# A three-helix minibinder against a Tox-PL-2 domain protein

The target here is a Tox-PL-2 domain-containing protein from Cyanobacteriota; the sequence below may be just one of its domains. Every structure and every effect described here was computed, and nothing was measured at the bench.

Target: MDCAQAIQDYLMAYGIPGKKNQLYTGDSVGRDSYIYDDSIGGDAISTNGYHAGIAVVIQNQETVFDNHYPDGIDRESWMANLIFPSRLYLNRPFQVTEVPF

Starting design: MKSAKEVFEEVAEEASDEEKETLKEAFGEIEESAENLDDDDDDDTREAFITAVLRALRVIIKILRDS

Folding the sequences together gives this model.
Amino acid sequence: MDCAQAIQDYLMAYGIPGKKNQLYTGDSVGRDSYIYDDSIGGDAISTNGYHAGIAVVIQNQETVFDNHYPDGIDRESWMANLIFPSRLYLNRPFQVTEVPF
Amino acid sequence: MKSAKEVFEEVAEEASDEEKETLKEAFGEIEESAENLDDDDDDDTREAFITAVLRALRVIIKILRDS
């Protein structure tokens, strides 16, 4: 079940604009493609190098929703919580794609 | 591209009876705020509508997460 797509579809049905924020680990292979949420800990939230969240501007701030943040989280915190090995050890950032809707 | 009805139907398949009741109440708040917005489309009424939609979204996400 694709939670980000469901969130996007729901907001579009009510005419609320936003952006899909897709994160990709890039040239990572094997376990370097595992994405973790440092605020939650535990097992990887993605094993294929992709994770997405839906950003909505609320009171001039981007708030991101995904399956771990039903109440929303500011985009800077959302991005800071997500890691993969090369980000942590080599400072290689996520590749970020923002698709407005 | 999914409609609000299609999103609701997918979430309802995953929801318990208690979750369905909560979701019904949340959509009721959206309907009430939408009526207010139709009557008086100003910034406060629009903000209330968006808030109601996001409140229902919180319930939807929790249902999907727990299923």

The starting design was a 67-residue minibinder with three helices. In its predicted pose, helix 3 supplied most of the interface. Leu54, Leu57 and Ile61 covered a nonpolar patch formed by the target's Ile7, Ile58 and Phe65, while Val53, Leu57 and Ile60 touched the target's Tyr10. Further along, the binder's Arg58 formed a salt bridge with the target's Asp71, and Lys62 lay against Pro70. Helix 1 added Ala4 and Val7, and helix 2 added Phe27 and Ile30, all four facing the target's Tyr10 or Tyr14.

Each mutant below carried a single mutation and was compared with the reference, meaning the best design up to that point.

## The rim: helix 2 and the two ends of the chain

The first mutant carried Ala26Thr, in helix 2, and is predicted to bind about as well as the starting design, which remained the reference. Neither the alanine nor the threonine had a steady contact with the target. The added hydroxyl and bulk had nothing to act on there, which probably explains the flat result.

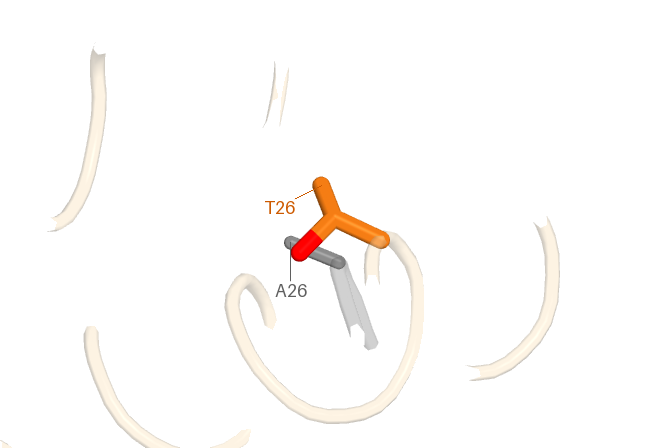
Close-up of Ala26Thr, with the old side chain in gray and the new one in orange; no target residue (blue) is close enough to be drawn. Throughout, dashed lines are the polar contacts of just the one model drawn; the text follows the consensus of the predictions, so the two can differ.

Next came Arg65Leu, near the end of helix 3. It is predicted to destabilize the complex, so the reference stayed as it was. Arg65 had only grazed the target's Asn67, His68 and Pro70, whereas Leu65 settled against Asn67. Elsewhere, the binder's Ile61 lost its contact with Phe65. A nonpolar side chain gains little beside a polar asparagine, which may be part of the reason.

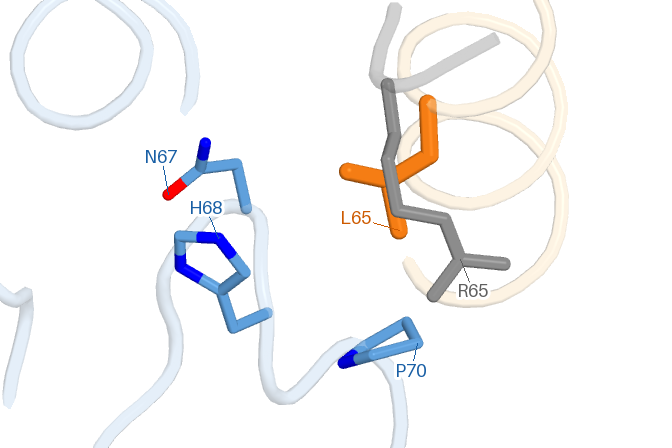
Close-up of Arg65Leu, with the target's Asn67, His68 and Pro70.

Lys2Asn changed the loop before helix 1, and the model expects no real change in binding. The reference was kept. Lys2 had made only marginal contact with the target's Asp9 and Ala13, and Asn2 made none that held. Phe49 picked up a contact with Ile16 while Phe27 lost one with Tyr14. With so little contact at position 2 to begin with, there was probably little to lose.

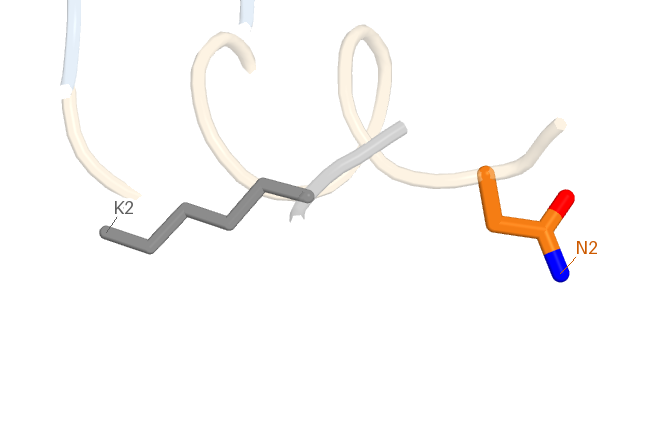
Close-up of Lys2Asn, with the old binder laid onto the new pose; no target residue is close enough to be drawn.

## Position 56, facing Tyr10

Ala56Ile placed a branched side chain in the middle of helix 3. This mutant is less likely to bind, by the model, and was not carried forward. Ala56 had lightly touched the target's Tyr10; with isoleucine, the prediction no longer settled on a trustworthy arrangement of the two proteins, so its contacts cannot be read. The extra bulk may be hard to fit here.

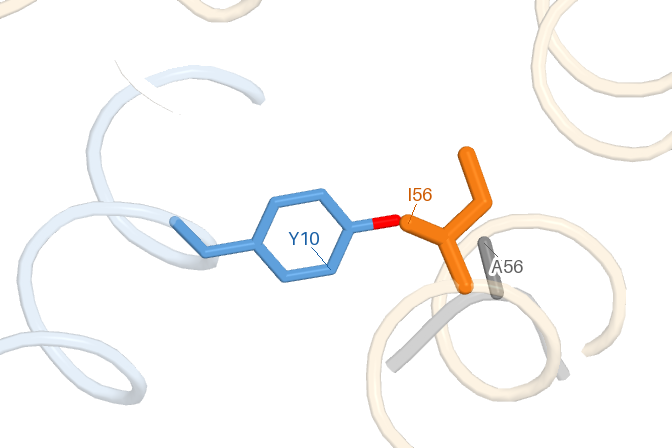
Close-up of Ala56Ile, with the target's Tyr10.

Ala56Leu tested another large nonpolar residue at the same place, and it too is predicted to diminish binding. The reference did not change. This time the pose could be read: Leu56 made a firmer contact with Tyr10 than alanine had, but the binder's Phe27 lost its own contact with that tyrosine. One larger side chain may simply have displaced another.

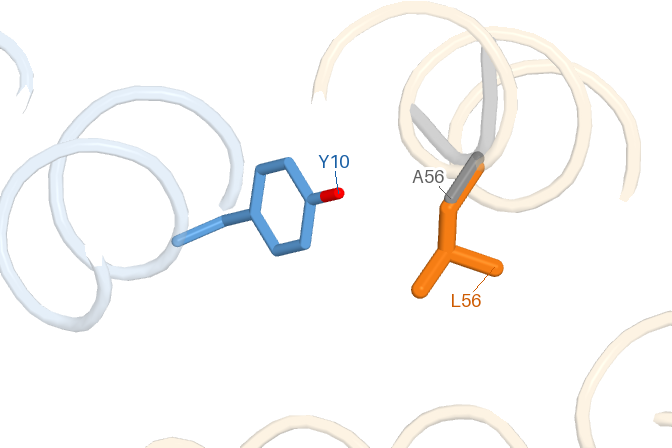
Close-up of Ala56Leu, with the target's Tyr10.

## Position 62, facing Pro70

Lys62Thr, toward the end of helix 3, is predicted to leave binding essentially where it was, and the reference stood. The lysine had rested against the target's Pro70, and the shorter threonine only brushed it. Since proline offers no charge for a lysine to pair with, losing the amine probably cost little.

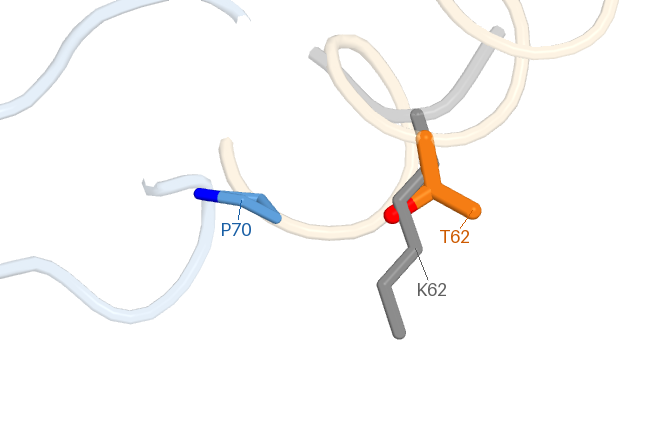
Close-up of Lys62Thr, with the target's Pro70.

Lys62Ile, at the same position, is predicted to stabilize the complex, and it became part of the new reference. Ile62 kept the contact with Pro70 that lysine had made. A nonpolar side chain is a more natural partner for a proline ring than a charged one, which plausibly accounts for the gain.

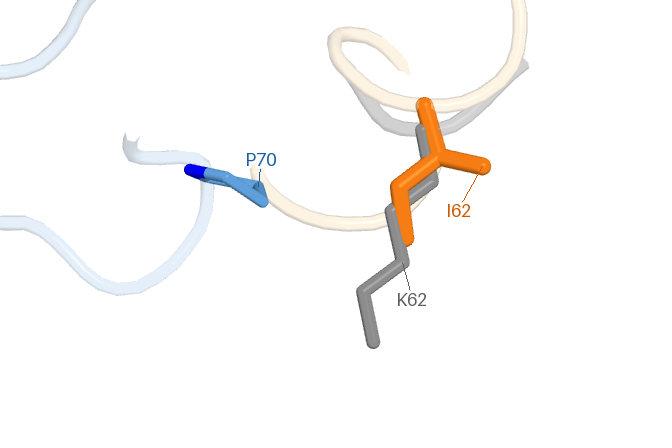
Close-up of Lys62Ile, with the target's Pro70.

## The nonpolar face of helix 3

Leu54Glu put an acid where the binder met the target's Ile58 and Phe65. It is predicted to destabilize the complex strongly, and the mutation was dropped. Glu54 still touched Ile58 but lost Phe65. The disturbance also spread: Phe27 and Phe49 both lost Tyr14, and Val53 lost its backbone hydrogen bond to Tyr10. New contacts from Glu10 to Met1 and from Ile30 to Tyr10 did not make up for this, and Glu10 also came close to the like-charged Asp9. A negative charge set against nonpolar side chains is the likeliest cause.

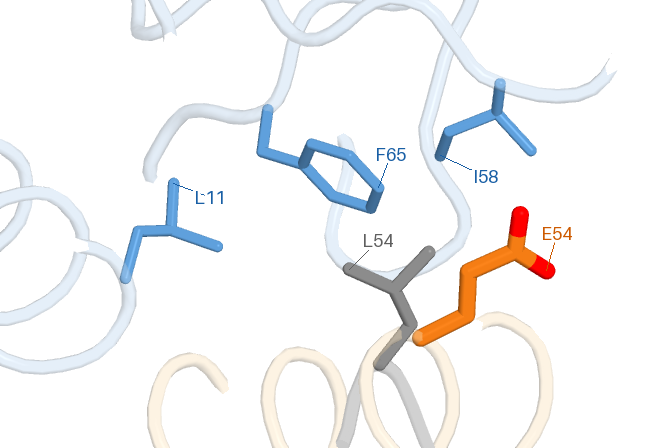
Close-up of Leu54Glu, with the target's Leu11, Ile58 and Phe65.

Leu57Val made a far gentler change on the same helix, trimming a nonpolar side chain. Even so, the mutant is less likely to bind, by the model, and the reference was retained. Val57 still reached the target's Ile7 and Tyr10 but no longer touched Phe65. Glu10, Ile30 and Ala56 gained contacts, while Phe27 lost Tyr14 and Arg58 lost its packing against Asp71. The shorter side chain probably fills this patch less well.

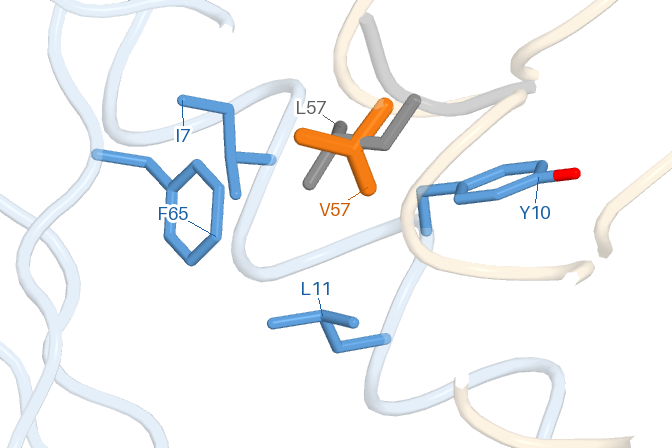
Close-up of Leu57Val, with the target's Ile7, Tyr10, Leu11 and Phe65.

## Around Tyr14 and the start of the binder

Phe49Leu, near the start of helix 3, is predicted to boost binding, and it joined Lys62Ile in the reference. The contacts do not explain why. Phe49 had rested against the target's Tyr14, Leu49 had no steady contact with the target at all, and Phe27 lost Tyr14 as well.

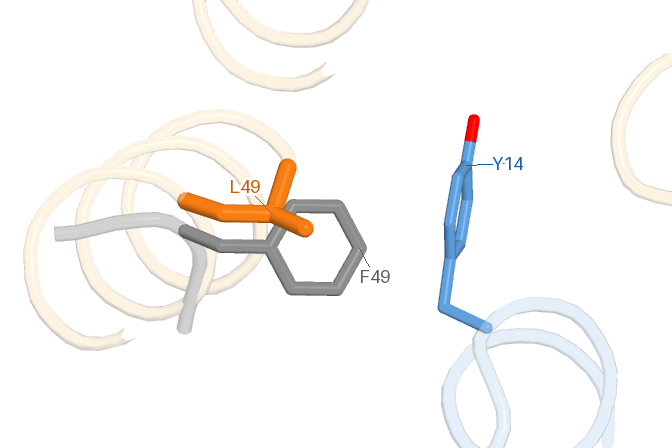
Close-up of Phe49Leu, with the target's Tyr14.

Ala4Gly removed a single methyl group from helix 1, and it is predicted to weaken binding by a wide margin. The reference kept its alanine. Ala4 had sat against Tyr14, while Gly4 only skimmed Ala13 and Tyr14. Phe27 regained a contact with Tyr14, but that was not enough to compensate. The loss of the methyl's small nonpolar contact may be part of the cause.

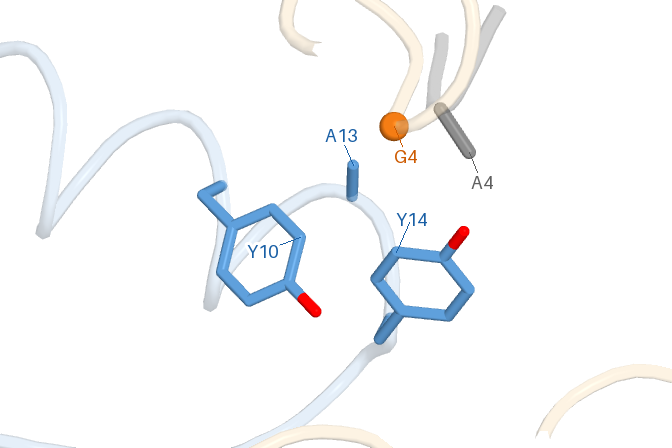
Close-up of Ala4Gly, with the target's Tyr10, Ala13 and Tyr14.

Lys2Leu returned to the loop before helix 1 and is predicted to destabilize the complex severely, so lysine stayed. In the reference of this stage, unlike the starting design, Lys2 formed a salt bridge with the target's Asp9. Leu2 made no steady contact. Losing that pairing of opposite charges is a reasonable explanation, and it fits the neutral result of Lys2Asn, which was made when there was no such bridge to lose.

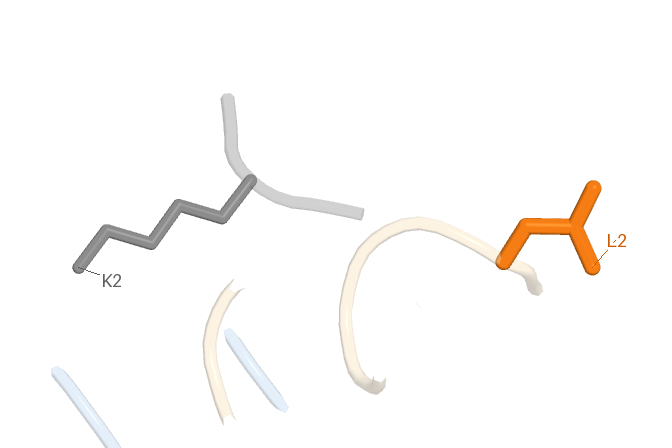
Close-up of Lys2Leu, with the old binder laid onto the new pose; no target residue is close enough to be drawn.

Ile30Val shortened a helix 2 side chain by one carbon. The mutant is more likely to bind, by the model, and the valine was carried forward. Val30 held the same contact with Tyr14 that isoleucine had made. Elsewhere, Ala56 now met Tyr10 and Ile61 met Cys3. The slimmer side chain may have let the helices sit a little better, although the contacts alone cannot show that.

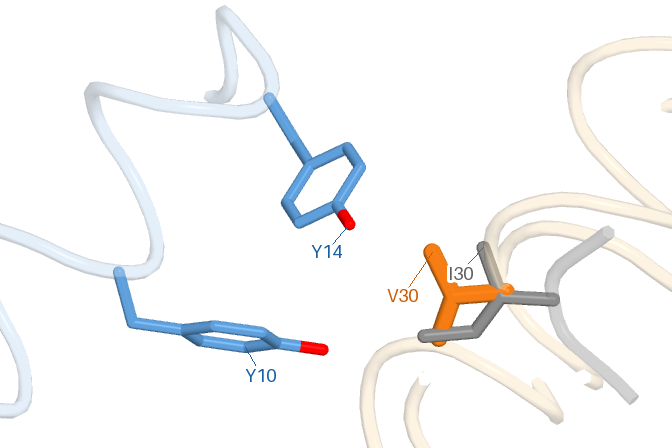
Close-up of Ile30Val, with the target's Tyr10 and Tyr14.

## Helix 3 revisited

Ile62Tyr replaced the isoleucine now facing Pro70 with a large aromatic residue. It is predicted to diminish binding sharply, and Ile62 was kept. Tyr62 still lay against Pro70, and the side chain of Glu14 gained a hydrogen bond to the backbone of the target's Met1. The listed contacts therefore give no clear reason for the drop; tyrosine's greater size is one possibility.

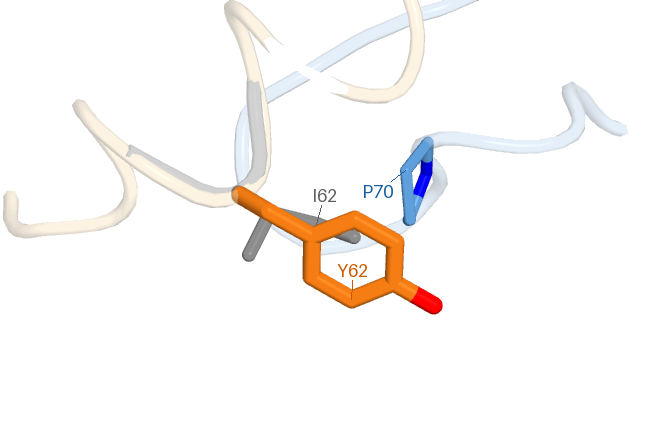
Close-up of Ile62Tyr, with the target's Pro70.

Ala56Ile was then tried again, in the updated reference, where it is predicted to destabilize the complex by a large margin. The alanine stayed. Ala56 now made a proper contact with Tyr10, and with isoleucine the predicted pose was once more too uncertain to interpret. Bulk remains the simplest explanation, in line with both earlier mutants at this position.

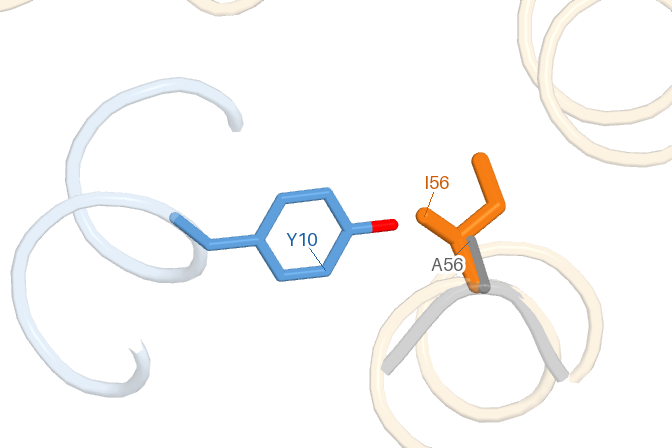
Close-up of Ala56Ile in the updated reference, with the target's Tyr10.

Arg65Phe put an aromatic ring near the end of helix 3, and this mutant is far less likely to bind, by the model. Arginine was retained. Phe65 of the binder gathered many contacts, touching the target's Met1, Asp2, Cys3, Ala6 and Asn67, where Arg65 had barely met Asn67 and Pro70. Val53 also gained Tyr14. In exchange, helix 1 lost ground: Val7 let go of Asp9 and Glu10 of Met1. The large ring may have pushed the binder out of its preferred position.

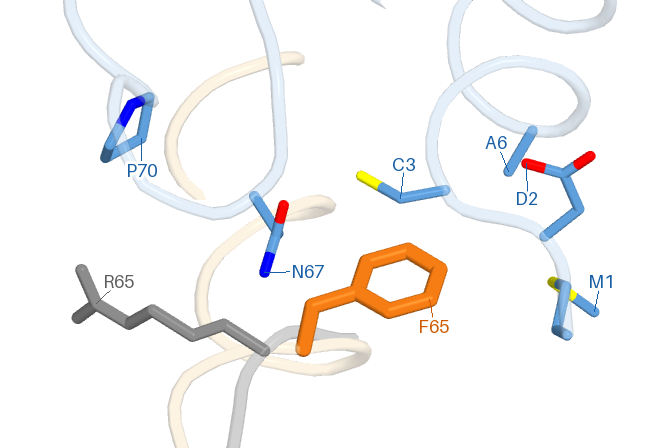
Close-up of Arg65Phe, with the target's Met1, Asp2, Cys3, Ala6, Asn67 and Pro70.

## Helix 2 against Tyr10

Phe27His exchanged one aromatic ring for a more polar one. It is predicted to stabilize the complex, and histidine entered the reference. His27 kept the packing against Tyr10 and added a hydrogen bond to it. Glu14 bonded to the backbone of Met1, and both Ala34 and Val53 reached Tyr14. There were losses too: the salt bridge from Lys2 to Asp9 and the backbone hydrogen bond from Val53 to Tyr10. A ring that can both stack and hydrogen-bond suits a tyrosine, which may explain the net gain.

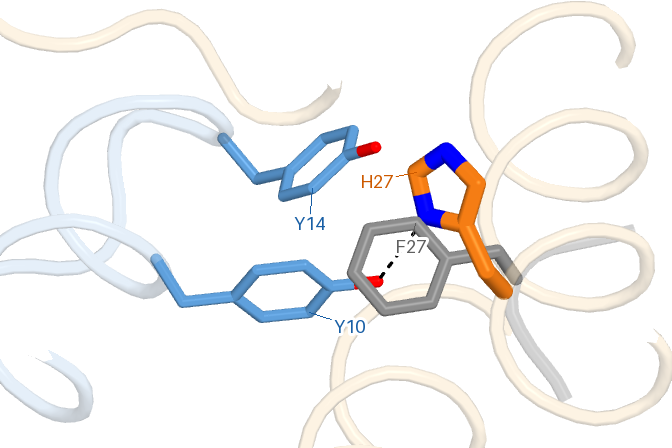
Close-up of Phe27His, with the target's Tyr10 and Tyr14.

## The final design

That last mutant was the best overall. It differs from the starting design by Phe27His, Ile30Val, Phe49Leu and Lys62Ile, and is predicted to be far more likely to bind, in a pose the model holds with confidence.

Final design: MKSAKEVFEEVAEEASDEEKETLKEAHGEVEESAENLDDDDDDDTREALITAVLRALRVIIIILRDS

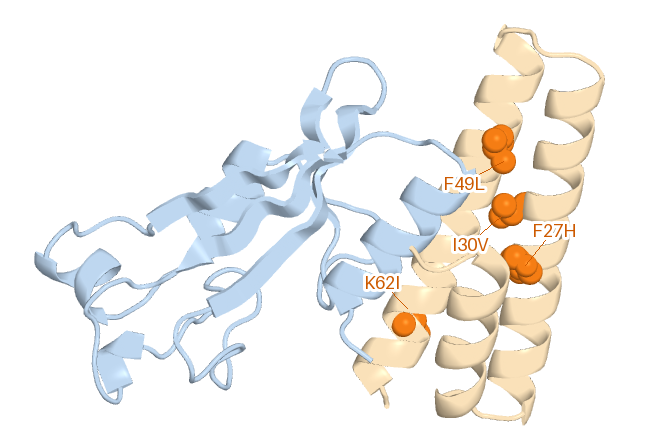
The whole final complex, with the target in pale blue, the binder in pale orange, and the side chains that differ from the start as orange spheres.

## What this target wants from a binder

The predictions favor a nonpolar helix 3 laid over the target's Ile7, Ile58 and Phe65. Position 54 should stay nonpolar, since an acid there was heavily penalized, and position 57 favors the full length of leucine over valine. Ile61 spans much of the same patch but was never varied, so its importance is inferred from contacts alone.

Around Tyr10 and Tyr14, the predictions favor close-fitting side chains. Position 56 should remain alanine, because both larger residues tried there did worse. Position 4 needs at least alanine's methyl, position 30 prefers valine to isoleucine, and position 27 suits an aromatic ring that can also hydrogen-bond. Leucine is favored over phenylalanine at position 49, for reasons the contacts leave open.

Facing Pro70, position 62 favors a mid-sized nonpolar residue: isoleucine did better than lysine, threonine matched lysine, and tyrosine did much worse than isoleucine. At position 65, arginine is best kept, as both nonpolar replacements hurt even while adding contacts. At position 2, lysine is the safer choice near Asp9, though its value seems to depend on the rest of the design. Above all, avoid judging a mutation by the contacts it adds: several that touched more of the target were still predicted to bind less well.